The nanobody covered a patch of helices and loops on a CdiI immunity protein domain-containing protein from Micromonospora. This surface mixed aromatic rings and exposed leucines with several acidic side chains. All structures and outcomes described here came from computation, and none from experiment.

Target: MPFETLTYLAQWFHQDYDLLAPTPADLVRDFLATEEPQTVEELRRDLDQLAATDPTEEEVRALWLDHARSSYDPVQHGSSYLEWIRQIREIVAAGS

Starting nanobody: DVQLVESGGGLVQPGGSLRLSCAASESISFKYLMAWYRQGPGEQRELVAVIHRDGTIEYADSVKGRFTISRDNAKNMVYLLMSNLRPEDTAVYYCNRGQGRPWGQGTQVTVSS

Structure prediction before any mutation:
């Protein structure tokens, strides 16, 4: 299935995710520090593949909230789904 | 892959105490956050306690003041000391590196008179 590792990342954002890290970006950094290099590379490929589809806000929302069942809604925190994906990509590109 | 094995569960009366242990199958550097979760009958798994890489600790409100997470880096162990146990603490308890796969088998804690 496409975007399996991005879905896995999204599942780290369960109903109590704010106890795991002070910010959503920090939780992504914790994921990168915790997971094996192969998983991190799979995430990078998922993010690149998603970006190449030129997705809409609703397409990313459906992936992040409906499919992955994440408890973090970027829109409710002053961001957008496209901006959130871009932020994740930047964090992954900076390395972990 | 690192395997995590939970132990220390059992049957205890309300008000009692237990110490849960989480042992790594291989040496791990505590460059990971470590967490305890629990799952009661028919419930979703919920976070109980976190110890971050820098030693910062967080607890779910339901256990704050009663449970203590700690770790021993030399032994590759994480502990959960549970005090003043209540029937609602009955669950299978799991430790984890954040929310990562795979999950261990957990250890059953049953609080009943």

Residues are numbered sequentially along each chain, without an antibody numbering scheme. On the target, Y8, Q11, W12, L19, L20, D30, A33 and T34 lay in helices, while H14, D16, E35 and E36 lay in loops. The binder met them with its three CDR loops and with framework residues Y37 and L47. Each trial made a few swaps in the template, meaning the best design up to that point.

## Trial 1: R53K, G98I, R101K

The sequence containing R53K in CDR2 and G98I and R101K in CDR3 was predicted to bind far more loosely, so the starting design remained the template. Binder R53 had formed a salt bridge with target D30, R101 had engaged target Y8 and Q11, and G98 had grazed target W12 and L20. The variant could not be placed reliably. Lysine keeps arginine's charge but offers fewer hydrogen bonds, and isoleucine may have crowded the glycine site.

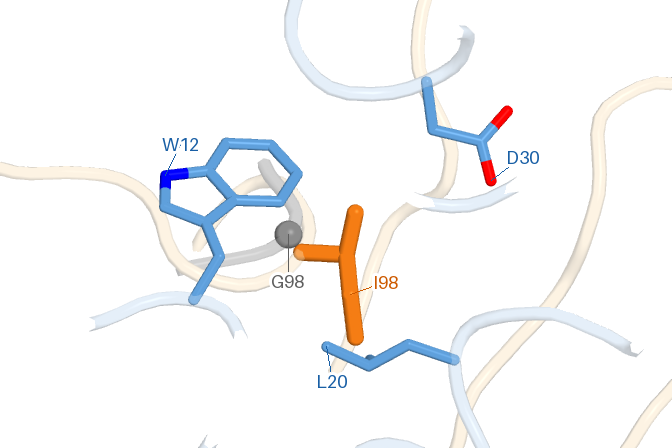
G98I, overlaid on the template's pose near target W12, L20 and D30, with the old side chain gray, the new one orange and target residues blue. Each close-up shows one of several predicted models, with close polar atoms joined by dashes; the text goes by what most predictions agree on, which may be fewer bonds.

## Trial 2: Y32L, H52I, E58I

Of the template and the variant with Y32L in CDR1 and H52I and E58I in CDR2, the better predicted binder was the template, by far. Binder Y32 had rested on target A33 and T34, and E58 on target L19. H52 had hydrogen-bonded to the backbone of target L19 and L20, which an isoleucine side chain cannot do. With no dependable model of the complex, the cause stayed open.

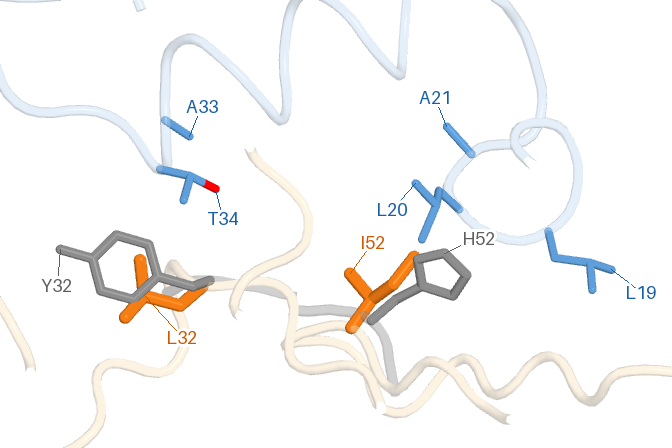
H52I and Y32L, overlaid on the template's pose near target L19, L20, A33 and T34.

## Trial 3: V50T, R53T, Q99S

For V50T and R53T in CDR2 with Q99S in CDR3, computed binding was much lower, and no trustworthy pose emerged. Threonine put a hydroxyl where binder V50 had touched the hydrophobic target L20, and at position 53 it removed the charge facing target D30. Serine offered less surface than Q99 had laid against target W12 and H14. Any of these could have contributed.

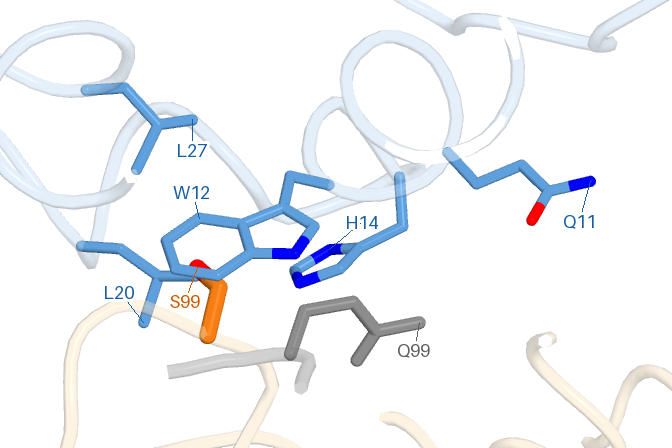
Q99S with target Q11, W12, H14 and L20.

## Trial 4: R53Q, E58M

Per the model, the CDR2 swaps R53Q and E58M probably impaired recognition of the target. Binder M58 lay against target L19 just as the glutamate had, but the neutral Q53 made no lasting contact. The missing salt bridge to target D30 was the likelier cause, although the swaps were not tested separately.

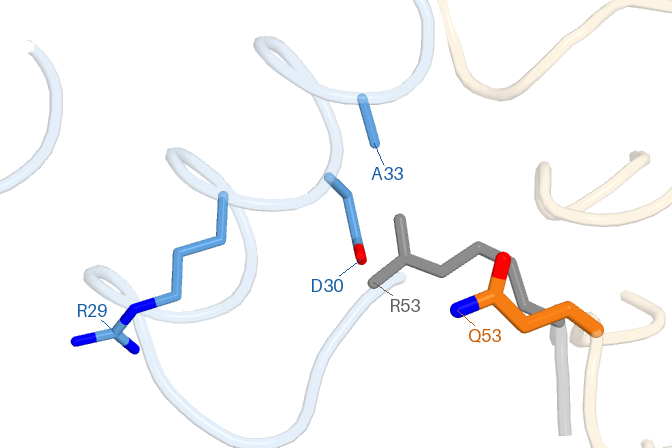
R53Q with target R29, D30 and A33.

## Trial 5: L33A, G100Y

Carrying L33A in CDR1 and G100Y in CDR3, the binder was predicted to bind worse than the template. Binder A33 lost the leucine's contact with target D30, and V50 came away from target L20. Y100 reached target T34 and E35, and hydrogen bonds appeared from the binder's L47 backbone to target D16 and from Q99 to target H14. These gains apparently did not make up for the lost packing.

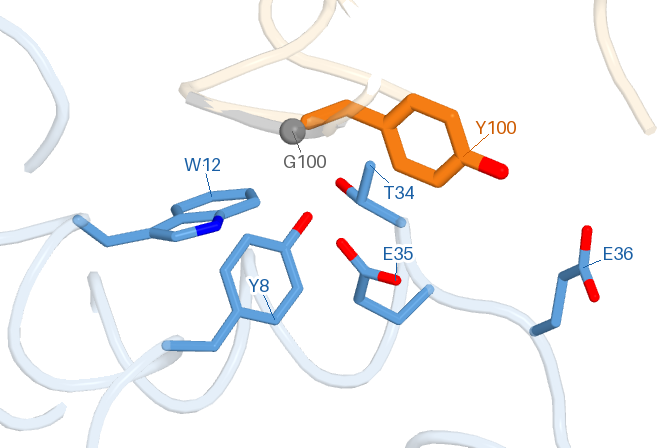
G100Y with target Y8, W12, T34 and E35.

## Trial 6: Y32L, Y59V

The sequence containing Y32L in CDR1 and Y59V in CDR2 bound with about the same predicted tightness, and the template was retained. Binder L32 kept contact with target A33 but not T34, while position 59 only brushed target L19 before and after. Neither aromatic ring seemed essential here.

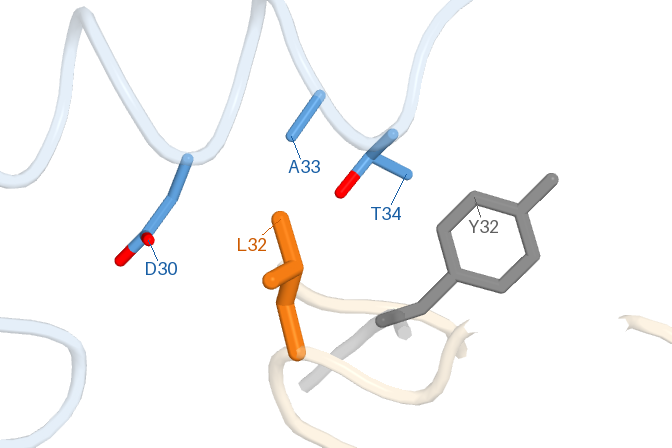
Y32L with target D30, A33 and T34.

## Trial 7: Y32L, Q99M

Between the template and the variant with Y32L in CDR1 and Q99M in CDR3, the model strongly favored the variant, which became the new template. Binder L32 again touched target A33 alone, and L33 gained contact with target L20. M99 lay against target W12 and H14, though without the glutamine's backbone hydrogen bond to W12 in this model.

Since Y32L had been part of a neutral pair in trial 6, Q99M was the likelier source of the gain. A flexible, nonpolar methionine can fit against aromatic rings without burying a polar amide.

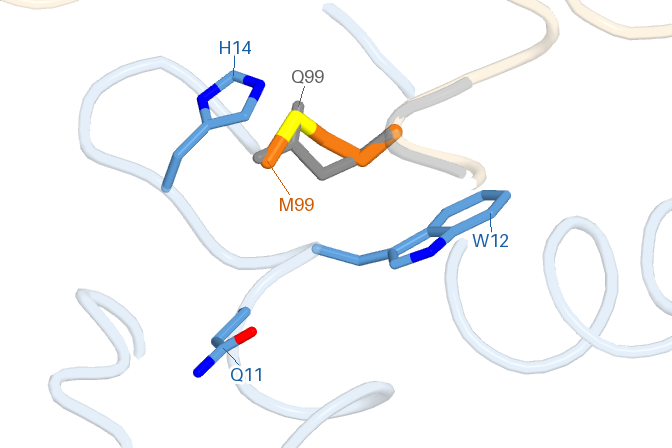
Q99M with target Q11, W12 and H14.

## Trial 8: L32Y, L33T

For the CDR1 swaps L32Y and L33T, predicted binding was higher, and both were carried forward. The restored binder Y32 touched target T34 in place of A33. T33 only skimmed target L20 and D30, where leucine had packed, and binder L47 also lost touch with target L20. These thinner contacts did not explain the gain, though a small polar residue may sit more comfortably beside the target's aspartate.

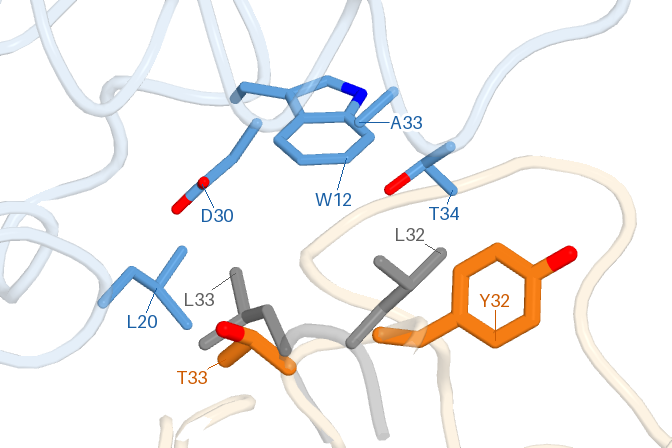
L33T and L32Y with target L20, D30, A33 and T34.

## Trial 9: G98W, G100S

According to the model, G98W and G100S in CDR3 probably impaired recognition severely, and the binder's placement became uncertain. Binder G98 had lain close to target W12 and L20, and G100 to target Y8, W12 and E35. Glycines with so little contact can still matter, because they let a loop bend and approach closely in ways that larger residues may prevent.

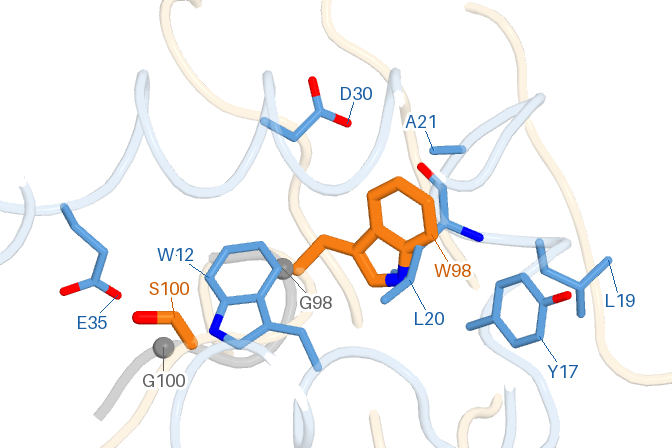
G98W and G100S, overlaid on the template's pose near target W12, L20, D30 and E35.

## Trial 10: R97G, G98S, R101K

With R97G, G98S and R101K in CDR3, the binder was expected to bind far worse than the template. No credible pose was found. Glycine removed the side chain of binder R97, which had lain against target T34 and hydrogen-bonded to its backbone. The other swaps added bulk near target W12 and replaced the arginine serving target Y8 and Q11, so the cost could not be apportioned.

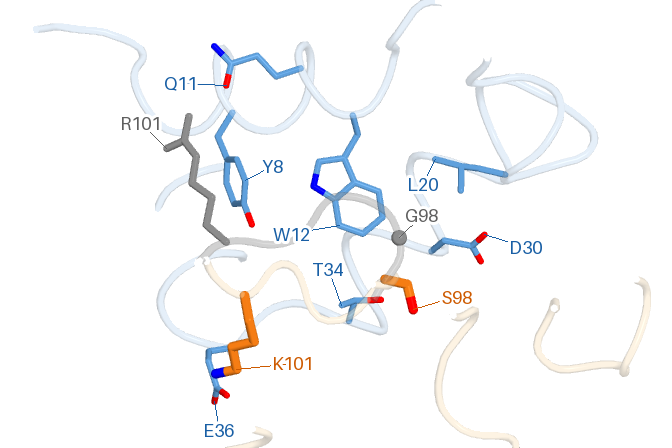
R101K and G98S, overlaid on the template's pose near target Y8, Q11, W12 and L20.

## Trial 11: A35S, V50P, G100A

The sequence containing A35S in CDR1, V50P in CDR2 and G100A in CDR3 was modelled as binding much more loosely, with no reliable placement. Binder V50 had covered target L19 and L20, while A35 and G100 had made only glancing contacts. Proline fits poorly within a beta strand, so it may have distorted the surface presented to the two leucines.

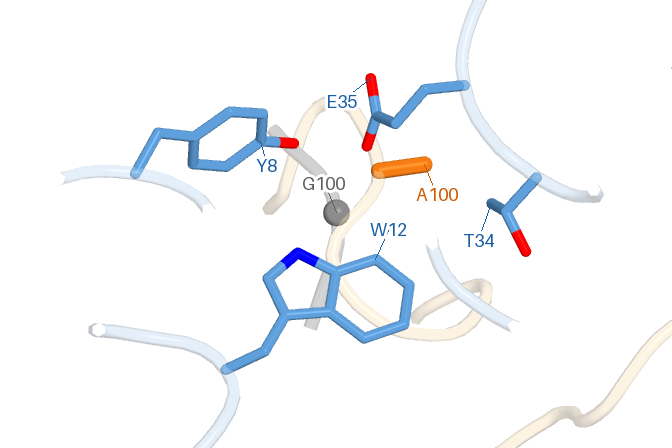
G100A, overlaid on the template's pose near target Y8, W12, T34 and E35.

## Trial 12: R53V, G98Y

Of the template and the variant with R53V in CDR2 and G98Y in CDR3, the template was by far the better predicted binder. Valine could not supply the salt bridge to target D30, and tyrosine put a large ring where glycine had approached target W12 and L20. As with the earlier replacements of binder G98, the complex could not be modelled with confidence.

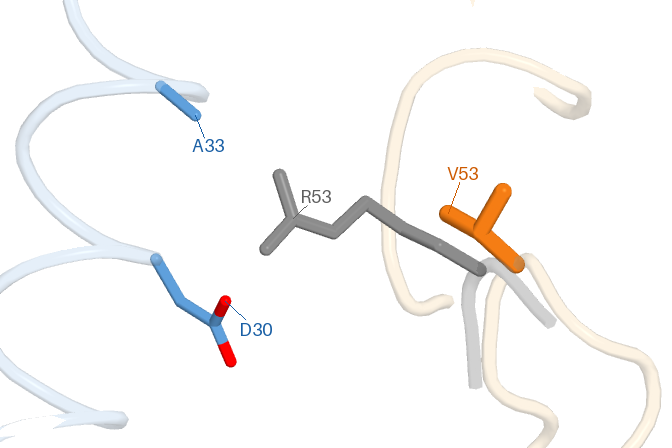
R53V, overlaid on the template's pose near target D30 and A33.

## Trial 13: Y32L, R97Y

For Y32L in CDR1 with R97Y in CDR3, computed binding was far lower, and the pose was unresolved. Both original binder residues had touched target T34. Leucine at position 32 had been tolerated in trials 6 and 7, so suspicion fell on R97Y, whose rigid ring may have been unable to reproduce arginine's hydrogen bond to the target backbone.

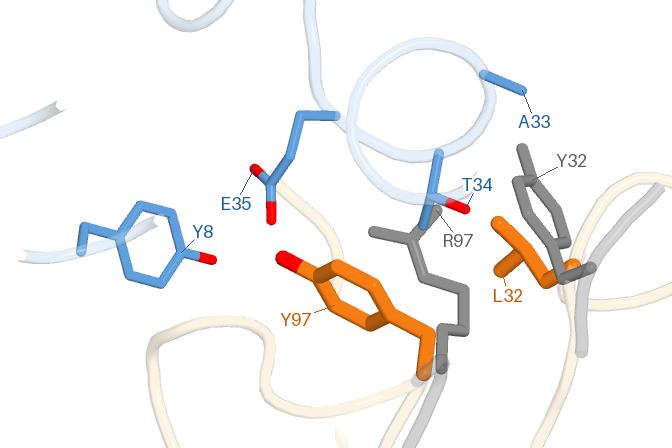
R97Y and Y32L with target Y8, A33, T34 and E35.

## Trial 14: Y32K, R53L, G100A

Per the model, Y32K in CDR1, R53L in CDR2 and G100A in CDR3 probably weakened recognition. Binder K32 lay against target A33 as well as T34, and A100 remained a marginal contact. L53 found no stable partner, and a backbone hydrogen bond that M99 made to target W12 in this template disappeared. Losing the salt bridge to target D30 was again a plausible cause.

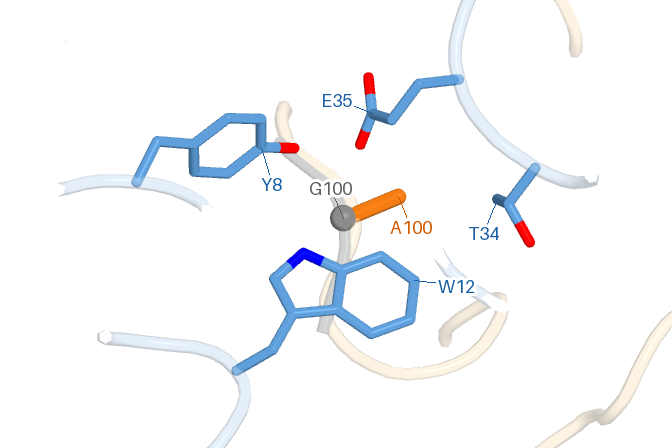
G100A with target Y8, W12, T34 and E35.

## Trial 15: F30D, E58K, M99P

Carrying F30D in CDR1, E58K in CDR2 and M99P in CDR3, the binder was predicted to bind better than the template and replaced it. Binder position 30 had no persistent contact either way, and K58 still lay on target L19. P99, lacking a backbone NH, gave up the hydrogen bond to target W12 but touched W12, H14 and now L20. Binder L47 regained target L20, while H52 left L19 and L20 and hydrogen-bonded to target D30.

Proline may have stiffened CDR3 in a useful shape, and lysine may have suited the acidic target better than glutamate. No swap could be credited individually.

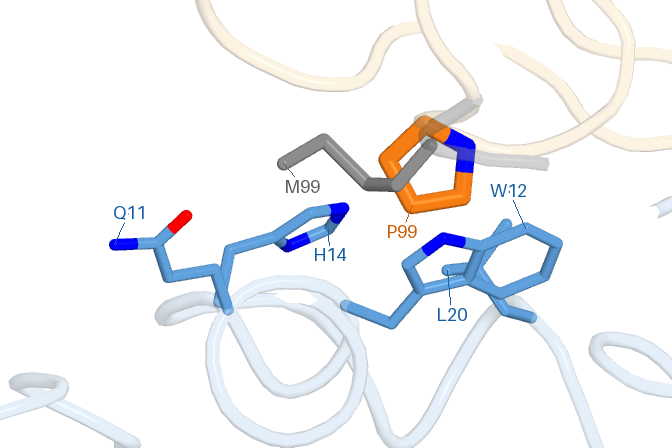
M99P with target Q11, W12, H14 and L20.

## Trial 16: Y32G, Y59E, R101K

The sequence containing Y32G in CDR1, Y59E in CDR2 and R101K in CDR3 was predicted to bind far more loosely. Binder G32 and E59 made no sustained contact, and K58 slipped off target L19, although H52 regained the backbone of target L20. K101 left target Y8 and Q11 for T34 and a salt bridge with E35. That new charge pair apparently could not offset the losses.

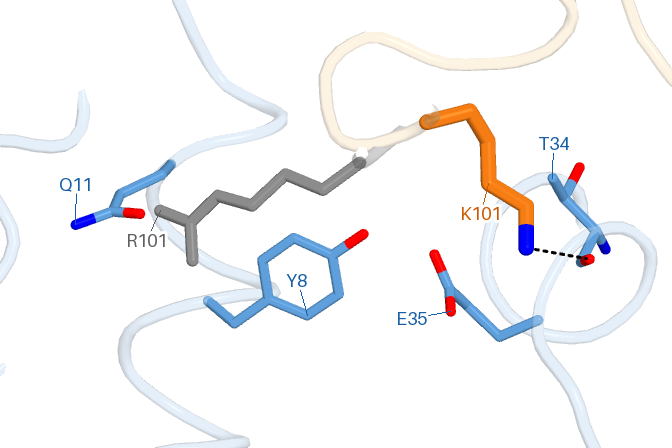
R101K with target Y8, Q11, T34 and E35.

## Trial 17: H52F, P99W, G100F

Between the template and the variant with H52F in CDR2 and P99W and G100F in CDR3, the prediction heavily favored the template. The variant had no convincing pose. Phenylalanine could not make binder H52's hydrogen bond to target D30, and two bulky neighbors in CDR3 may have overfilled the space beside target W12 and H14.

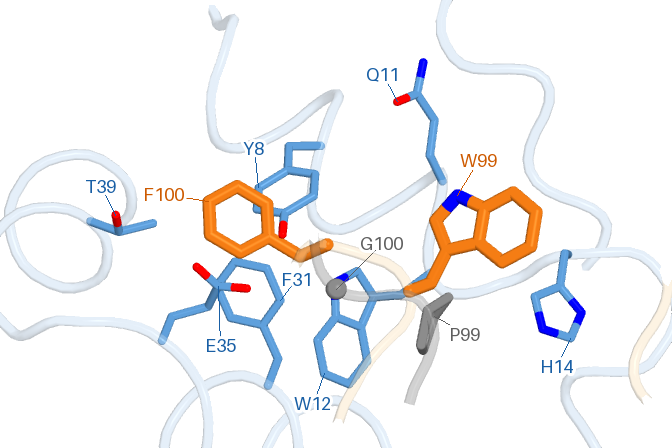
P99W and G100F, overlaid on the template's pose near target Y8, W12, H14 and E35.

## Trial 18: K31Y, Y59V

For K31Y in CDR1 with Y59V in CDR2, predicted binding was much lower. Both binder positions stayed peripheral, but their neighbors shifted. Binder Y32 moved from target T34 to D30, and R53 lost its salt bridge to D30, while H52 gained a bond to the target L20 backbone. Because Y59V had been tolerated in trial 6, K31Y was the likelier trigger, perhaps by rearranging CDR1.

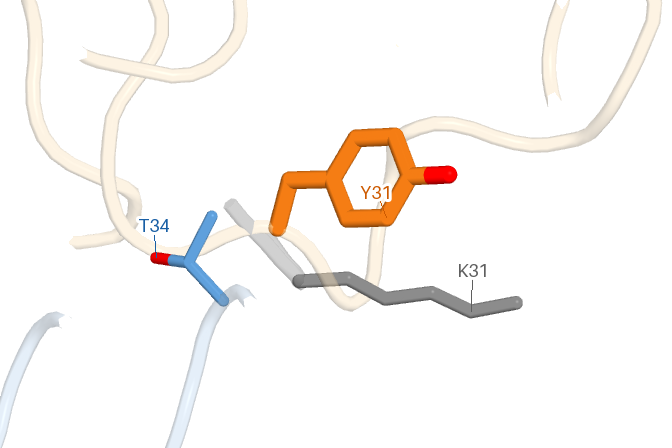
K31Y near target T34, with the template overlaid on the variant's pose.

## What the target wanted

The best design was the template from trial 15, which differed from the start by F30D, L33T, E58K and Q99P. It was predicted to bind far better than the starting nanobody, with a confidently modelled interface.

Final nanobody: DVQLVESGGGLVQPGGSLRLSCAASESISDKYTMAWYRQGPGEQRELVAVIHRDGTIKYADSVKGRFTISRDNAKNMVYLLMSNLRPEDTAVYYCNRGPGRPWGQGTQVTVSS

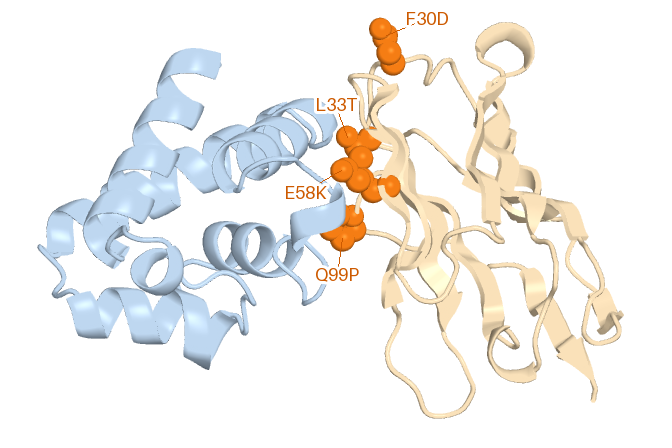
The final complex, with the target pale blue, the binder pale orange and side chains that differ from the start as orange spheres.

The predictions favored a nonpolar center. Methionine or proline at binder position 99 suited target W12 and H14, while binder L47 and V50 covered target L19 and L20, with K58 also resting on L19. Binder Y37, which was never varied, hydrogen-bonded to target H14.

Around that center, the favored design supplied polar partners. Target D30 received a salt bridge from binder R53 and hydrogen bonds from T33 and H52. Binder R97 held target T34, and R101 engaged target Y8 and Q11. Binder position 32 was more forgiving, accepting tyrosine or leucine.

The predictions argued against replacing binder R53, R97 or R101, even with lysine at 53 or 101, and against adding side chains at G98 or G100. Extra aromatic bulk in CDR3 or at position 31 also fared poorly. Every swap was tested alongside others, so these preferences remain inferences from computed combinations.